An arginine stands out from one helix of our target, an anti-sigma factor antagonist from Clostridia. Its side chain is positively charged at the tip and hydrocarbon along the stem, and it shares the binding site with leucines, phenylalanines and a scattering of polar and charged residues. Our binder is a nanobody (VHH), which meets this mostly helical surface with its loops CDR1, CDR2 and CDR3.

Target sequence: MLNIEKITEDGVLTVLLDGKLDTGTTPELSAAVENDAETAEKIIIDMENLKYISSAGLRLLLSLHKKMMPKEGLIIKNVNETNMEIFEFTGFADILNIE

Starting nanobody: QVQLQESGGGLVQAGGSLRLSCAASERTEDFGVMGWFRQGPGKEREFAAAIRVIGGRTYYADSVKGRFTISRDNDKNTVYLQMNSLKPDDTAVYYCAATDDLVVRYIGDEKEYEYWGQGTQVTVSS

Predicted structure:
Amino acid sequence: MLNIEKITEDGVLTVLLDGKLDTGTTPELSAAVENDAETAEKIIIDMENLKYISSAGLRLLLSLHKKMMPKEGLIIKNVNETNMEIFEFTGFADILNIE
Amino acid sequence: QVQLQESGGGLVQAGGSLRLSCAASERTEDFGVMGWFRQGPGKEREFAAAIRVIGGRTYYADSVKGRFTISRDNDKNTVYLQMNSLKPDDTAVYYCAATDDLVVRYIGDEKEYEYWGQGTQVTVSS
């Protein structure tokens, strides 16, 4: 289960995630941000309530990272200890902008 | 259907070098981890080297550190194993392996790998 809340202001898309970002829920996030990502100058992903991220979720974050590179970028916020460990051993902590 | 094909094996004198290649039927960008395992005569298959496709972090078994180098060429969908300072104990069938999974905690565990090549023989003579 994944709940997605979007807030758009001044070209910044903020996405609040609650639940799990896995093979079953990643398509929901992809669809939810598809059009907004085309027009946004910056994307902020708030992971405060995200319990877990899988390979599918990581691939979507990488795709968004690449899409936002020519713009103001993708920022990941409020990562829990479990997901930070995943970012670290997968090497994503070296690629993503995690605050 | 993911297919992995090794090449570059052969007979070499101790102290020599070989470069193994592993051609993938799909873009290597679509994998999470690619690596090499080997099985010597009468031995269990063991980890040799791996690379995380995203970020490029590399891993080596202690027995090959400093002598073997794993690398990728995205343009050719190929992973390489450069083997220098070869020893008779390096004699083995070398297998290319890969998984789609990015979240691989134990990189040297063969159970983490979904796809396997047929293997290529490397023989190091005294």

Numbering runs sequentially along each chain and follows no antibody scheme. All structures and binding outcomes here are computational estimates, and none has been measured.

The arginine is target R59. In the starting model, binder D30 in CDR1 and D100 in CDR3 make backbone hydrogen bonds to it. Binder L102 lies against target S55, L58, R59 and F92, while the binder stretch from D101 to V103 hydrogen bonds to S55. Binder I54 in CDR2 touches target L62 and F92, and binder R52, V103 and R105 gather around target F89. Salt bridges join binder R57 to target D94 and binder R105 to target E85. Each round mutates the best design so far, called the working design, and is judged against it.

Round 1 models R to N at position 52, and the predicted complex is strongly destabilized. In CDR2, R52 lies against target F89 and T90 and hydrogen bonds to the F89 backbone. The shorter asparagine reaches only T90. Binder Y59 takes over the contacts with F89, but the salt bridge to target D94 disappears, along with the bond from binder D101 to target S55 and the packing of binder V103 against F89. Arginine's length probably helps seat the whole interface, and R52 stays.

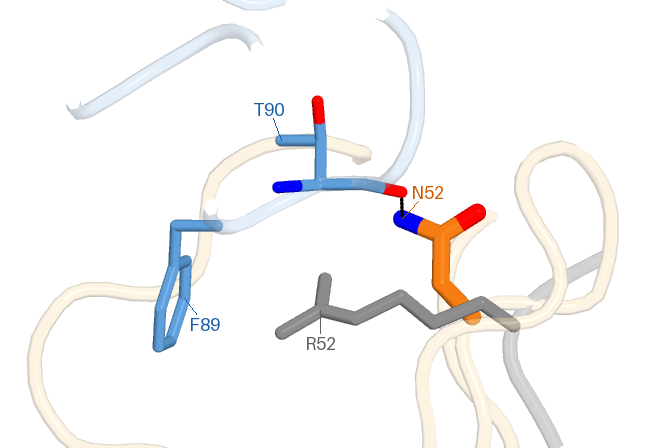
R to N at position 52, with the old side chain in gray, the new one in orange, and target F89 and T90 in blue. Each close-up shows one of several predicted models, with close polar atoms joined by dashes; the text counts only contacts that most of the models share.

In round 2, G to L at position 55 produces predicted binding about equivalent to that of the working design. This CDR2 glycine only grazes target I95, whereas leucine rests against target G91, F92 and I95. Added hydrophobic contact does not always bring a gain, and the contacts do not show what offsets it here. The mutation is not carried forward.

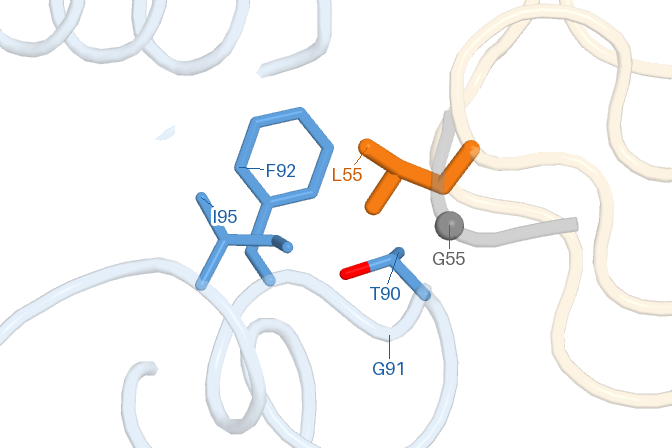
G to L at position 55, beside target T90, G91, F92 and I95.

Round 3 grafts E to W at position 29 onto the working design and loosens its predicted grip. In this CDR1 position, either side chain merely brushes target R59, so the large ring finds little to cover. Elsewhere, binder I54 leaves target L62 and binder R57 loses its salt bridge with target D94. The cost appears to be indirect, and we keep E29.

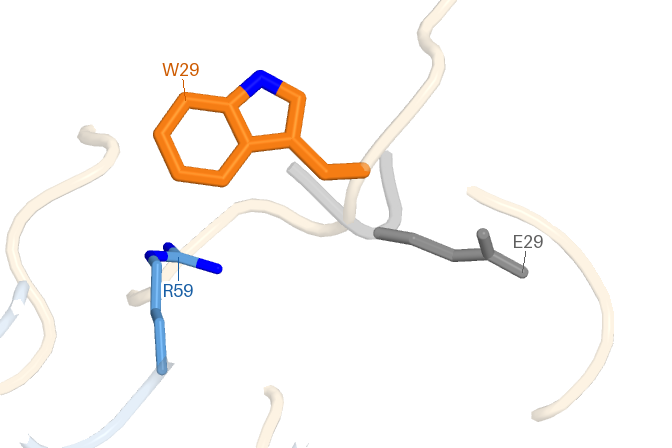
E to W at position 29, near target R59.

Round 4 is R to Y at position 105, which on this prediction would make binding much weaker. In CDR3, R105 both pairs with target E85 and leans on target F89. Tyrosine preserves the packing but has no charge to offer E85. Binder R57 also loses its hydrogen bond to the target E88 backbone, and a new salt bridge from binder E29 to target K66 does not compensate. The positive charge seems to matter, and R105 remains.

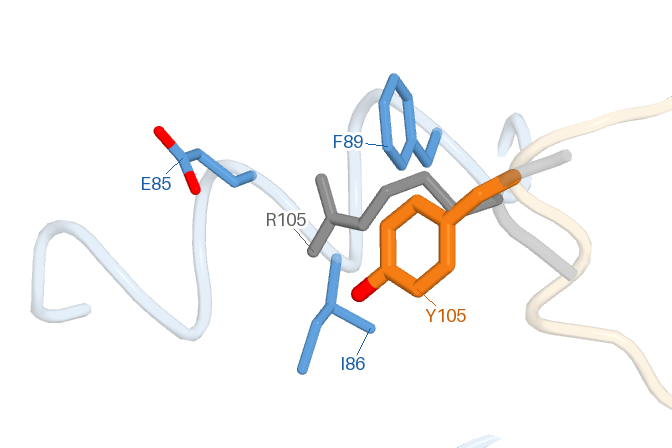
R to Y at position 105, with target E85, I86 and F89.

Round 5, L to T at position 102, is flagged for a possible large loss of predicted affinity. Leucine sits among target L58, F92, S55 and R59. With threonine, the model cannot place the binder reliably, so there are no new contacts to read. A small polar side chain plausibly covers too little of this largely hydrophobic patch. The working design is unchanged.

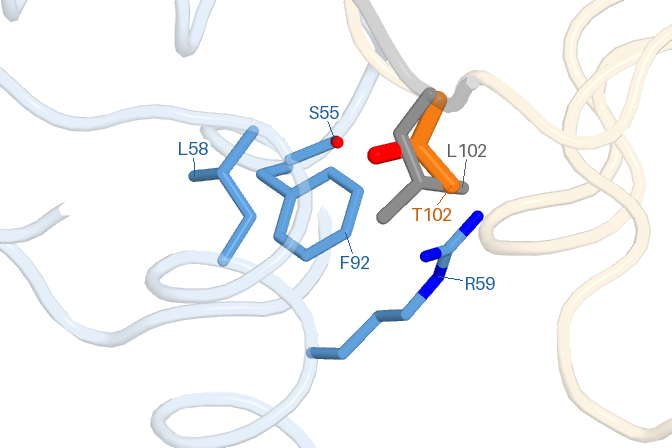
L to T at position 102, with target S55, L58, R59 and F92.

For the round 6 binder, carrying R to M at position 57, association is predicted to be disfavored relative to the working design. The CDR2 arginine pairs with target D94 and hydrogen bonds to the target E88 backbone. Methionine can do neither and finds no lasting contact. Binder D101 and V103 also lose their bonds to target S55, and binder I54 leaves target L62, suggesting that R57 helps steady this pose. We retain it.

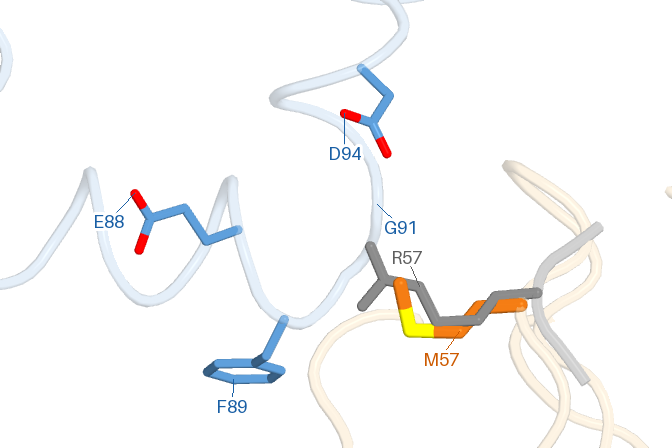
R to M at position 57, with target E88, F89, G91 and D94.

Round 7 models D to E at position 30, I to V at position 54 and V to T at position 103 together, and the predicted complex is stabilized. Binder E30 keeps the backbone bond to target R59 and, being one carbon longer, reaches target K66 for a salt bridge. Binder V54 stays on target F92 but exchanges L62 for I95. Binder T103 settles against target S55 and T90, giving up valine's backbone bond to S55 and its contact with F89.

There are apparent costs as well. Binder R27 comes near the like charge of target R59, binder R57 loses its bond to target E88, and binder L102 stops packing against S55. This round alone cannot assign credit to any one mutation, and all three enter the working design.

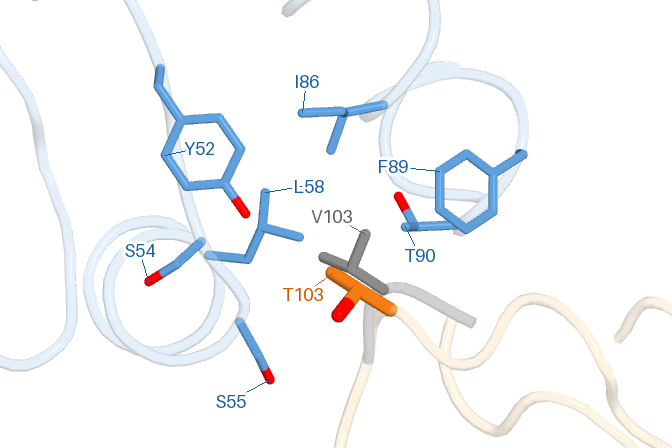
V to T at position 103, with target residues including S55, I86, F89 and T90.

In round 8, R to I at position 105 produces looser predicted binding. Isoleucine still touches target F89, but the salt bridge with target E85 is gone. An aromatic and an aliphatic replacement have now both kept the packing and fallen short, which strengthens the inference that charge counts here. R105 stays.

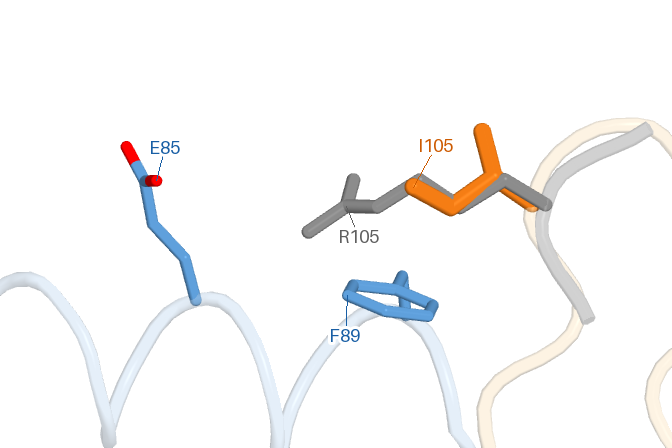
R to I at position 105, with target E85 and F89.

Round 9 grafts L to F at position 102 onto the working design and improves its predicted grip. Phenylalanine keeps the backbone bond to target S55 and lies against the same target residues, L58, R59 and F92. Since the partners do not change, the likely explanation is fit: a broad, flat ring may cover the hydrophobic patch and the arginine stem more fully. F102 is carried forward.

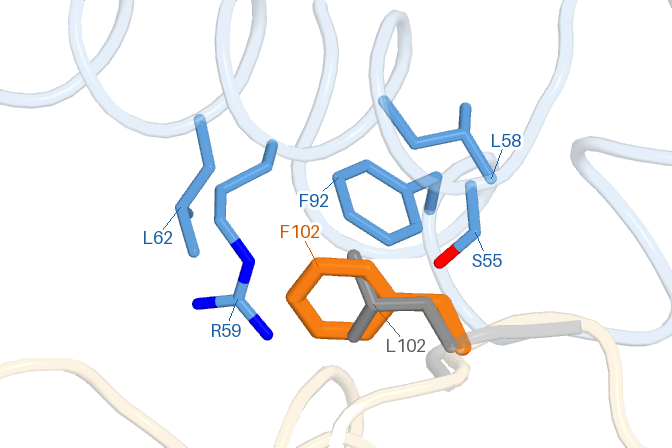
L to F at position 102, with target S55, L58, R59, L62 and F92.

Round 10 combines E to D at position 30, V to K at position 54 and F to I at position 102, which on this prediction would make binding much weaker. In the working design, E30 reaches target K66, F102 covers its patch, and V54 now nestles against target L62, G91, F92 and I95. The variant has no dependable bound arrangement. A lysine charge among hydrophobic residues is one suspect, but the shorter acid and the missing ring could also contribute. None of these mutations is kept.

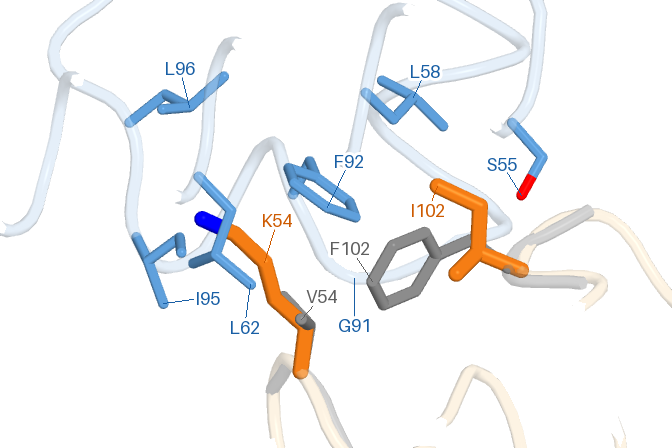
F to I at position 102 and V to K at position 54, laid onto the earlier design's pose, with target residues including L58, L62, F92 and I95.

Round 11 takes E to D at position 30, V to I at position 54 and F to L at position 102, and the prediction flags a possible steep drop in affinity. These reversions restore the starting residues. Binder D30 loses target K66, binder I54 touches target F92 and I95 but not L62 or G91, and binder L102 keeps the ring's partners while adding packing against S55. Around target R59, both a salt bridge from binder E29 and the close approach of binder R27 vanish. The result agrees with round 9, though it cannot separate the three positions. The working design stands.

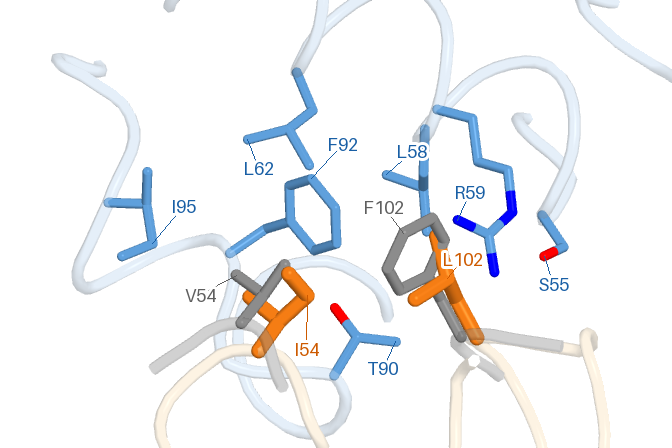
F to L at position 102 and V to I at position 54, with target residues including L58, R59, L62, F92 and I95.

For the round 12 binder, carrying R to S at position 27, R to S at position 52 and F to S at position 102, computed association is strongly disfavored. No trustworthy pose emerges. Removing R27 might ease repulsion from target R59, but serine is probably too small to replace R52 on target F89 and T90, or F102 on target L58 and F92. Any benefit at position 27 is hidden, and we discard the set.

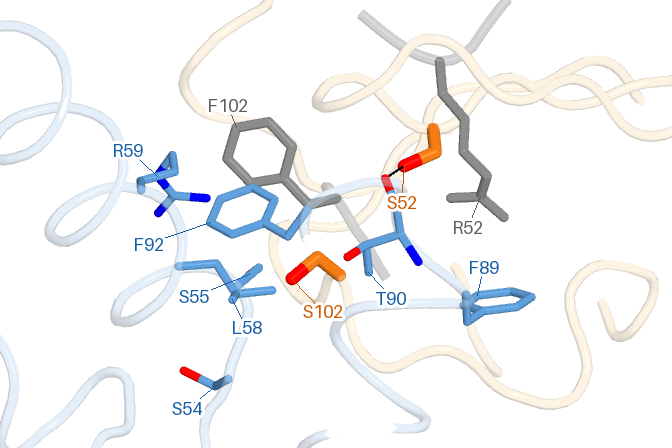
F to S at position 102 and R to S at position 52, with target residues including L58, R59, F89, T90 and F92.

Round 13 models T to V at position 103, and the predicted complex is destabilized. This isolates one mutation from round 7. Valine regains the backbone bond to target S55 and the contact with target F89, but gives up threonine's packing against S55 and T90. Binder F102 picks up contact with S55, while binder R105 loses its salt bridge with target E85. Threonine and valine are similar in shape, so the hydroxyl may suit these polar neighbors and help position CDR3. We keep T103.

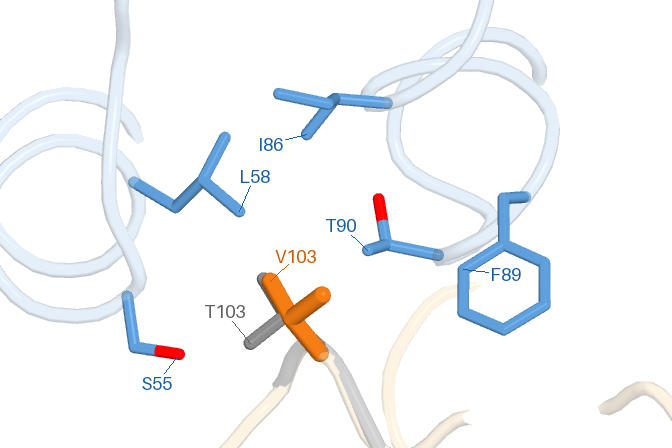
T to V at position 103, with target S55, L58, I86, F89 and T90.

In round 14, R to S at position 57, F to L at position 102 and R to Y at position 105 together produce far looser predicted binding. By now binder R57 has no stable partner on the target, and serine finds none either. Binder L102 keeps the same neighbors as the ring, and Y105 holds target F89 but loses E85. Earlier single mutations point to positions 102 and 105 as the likely causes, though their shares are unknown. Nothing is carried forward.

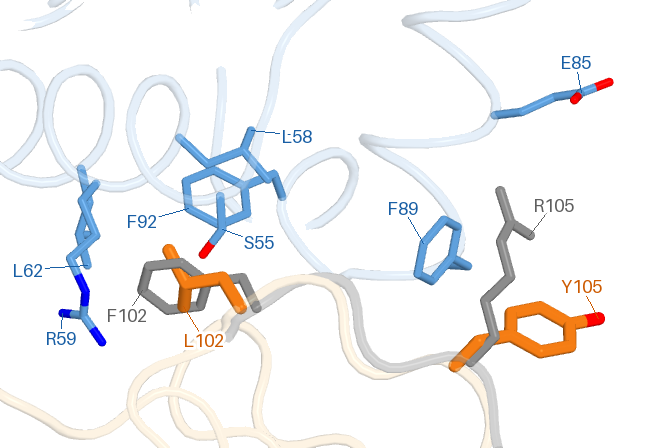
F to L at position 102 and R to Y at position 105, with target residues including L58, R59, E85, F89 and F92.

Round 15 grafts G to I at position 55 onto the working design and greatly loosens its predicted grip. Glycine only skims target G91 and D94, while isoleucine presses against G91 and I95. Binder R57 gains bonds to the target backbone at E88 and F89, but CDR1 rearranges: E30 switches its salt bridge from target K66 to R59, E29 loses its own with R59, and R27 moves away. A side chain branched close to the backbone may strain CDR2 in a way leucine does not, although round 2 uses a different background. G55 stays.

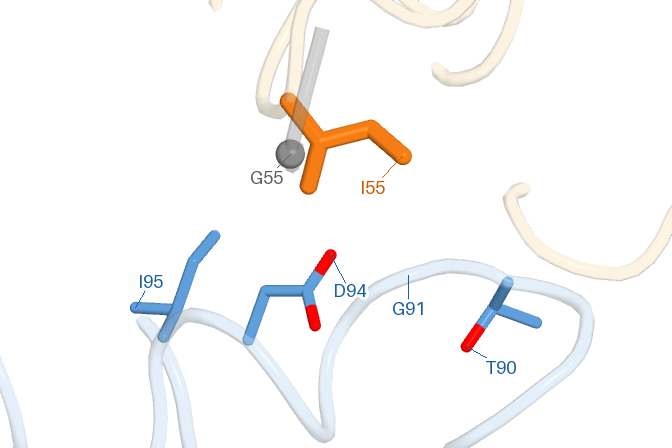
G to I at position 55, with target T90, G91, D94 and I95.

Round 16 is V to Y at position 104, which on this prediction would make binding much weaker. Both side chains at this CDR3 position hardly reach target F89, and neighboring binder T103 loses its contact with target T90. The bulky ring may disturb the loop, but the contacts do not explain so large an effect. We keep V104.

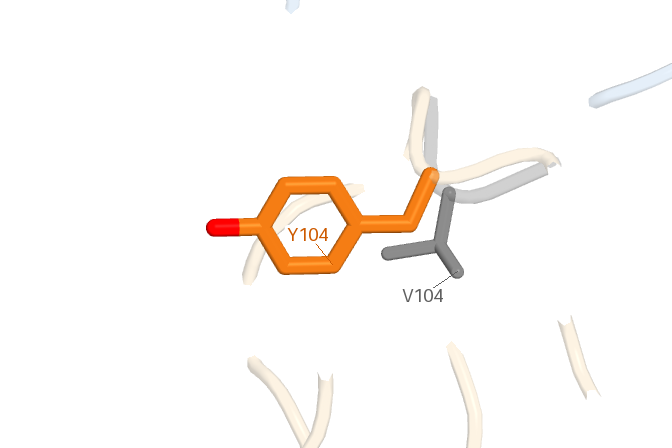
V to Y at position 104, with no target residue close enough to be drawn.

The best design overall is the one from round 9, which has a confidently modeled interface and is predicted to bind far better than the start. It carries D to E at position 30, I to V at position 54, L to F at position 102 and V to T at position 103.

Final nanobody: QVQLQESGGGLVQAGGSLRLSCAASERTEEFGVMGWFRQGPGKEREFAAAIRVVGGRTYYADSVKGRFTISRDNDKNTVYLQMNSLKPDDTAVYYCAATDDFTVRYIGDEKEYEYWGQGTQVTVSS

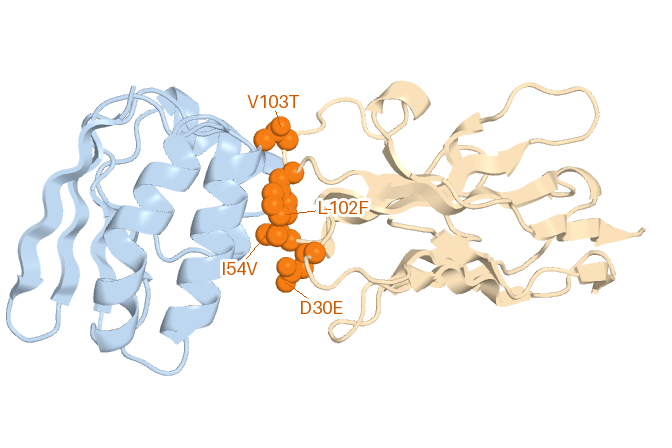
The whole final complex, with the target in pale blue, the binder in pale orange, and side chains that differ from the start as orange spheres.

What does this target want from a binder? The predictions favor a hydrophobic center, with a large nonpolar side chain at binder position 102 against target L58, R59 and F92, where phenylalanine is the best of those tried. Next to it they favor threonine at 103, against target S55 and T90. They also favor arginines at 52 and 105 around target F89, the first bonding to its backbone and the second pairing with target E85. Valine at 54 on target F92 and I95, and glutamate at 30 reaching target K66, belong to the favored combination, though neither is tested alone. Arginine at 57 is preferred to methionine in the starting design, even though its contacts later fade.

The predictions disfavor small polar residues at 102, a shortened side chain at 52 and loss of the charge at 105. They also give no reward for extra bulk at binder positions 29, 55 and 104, on the fringe of the interface, where the larger residues tried are at best neutral.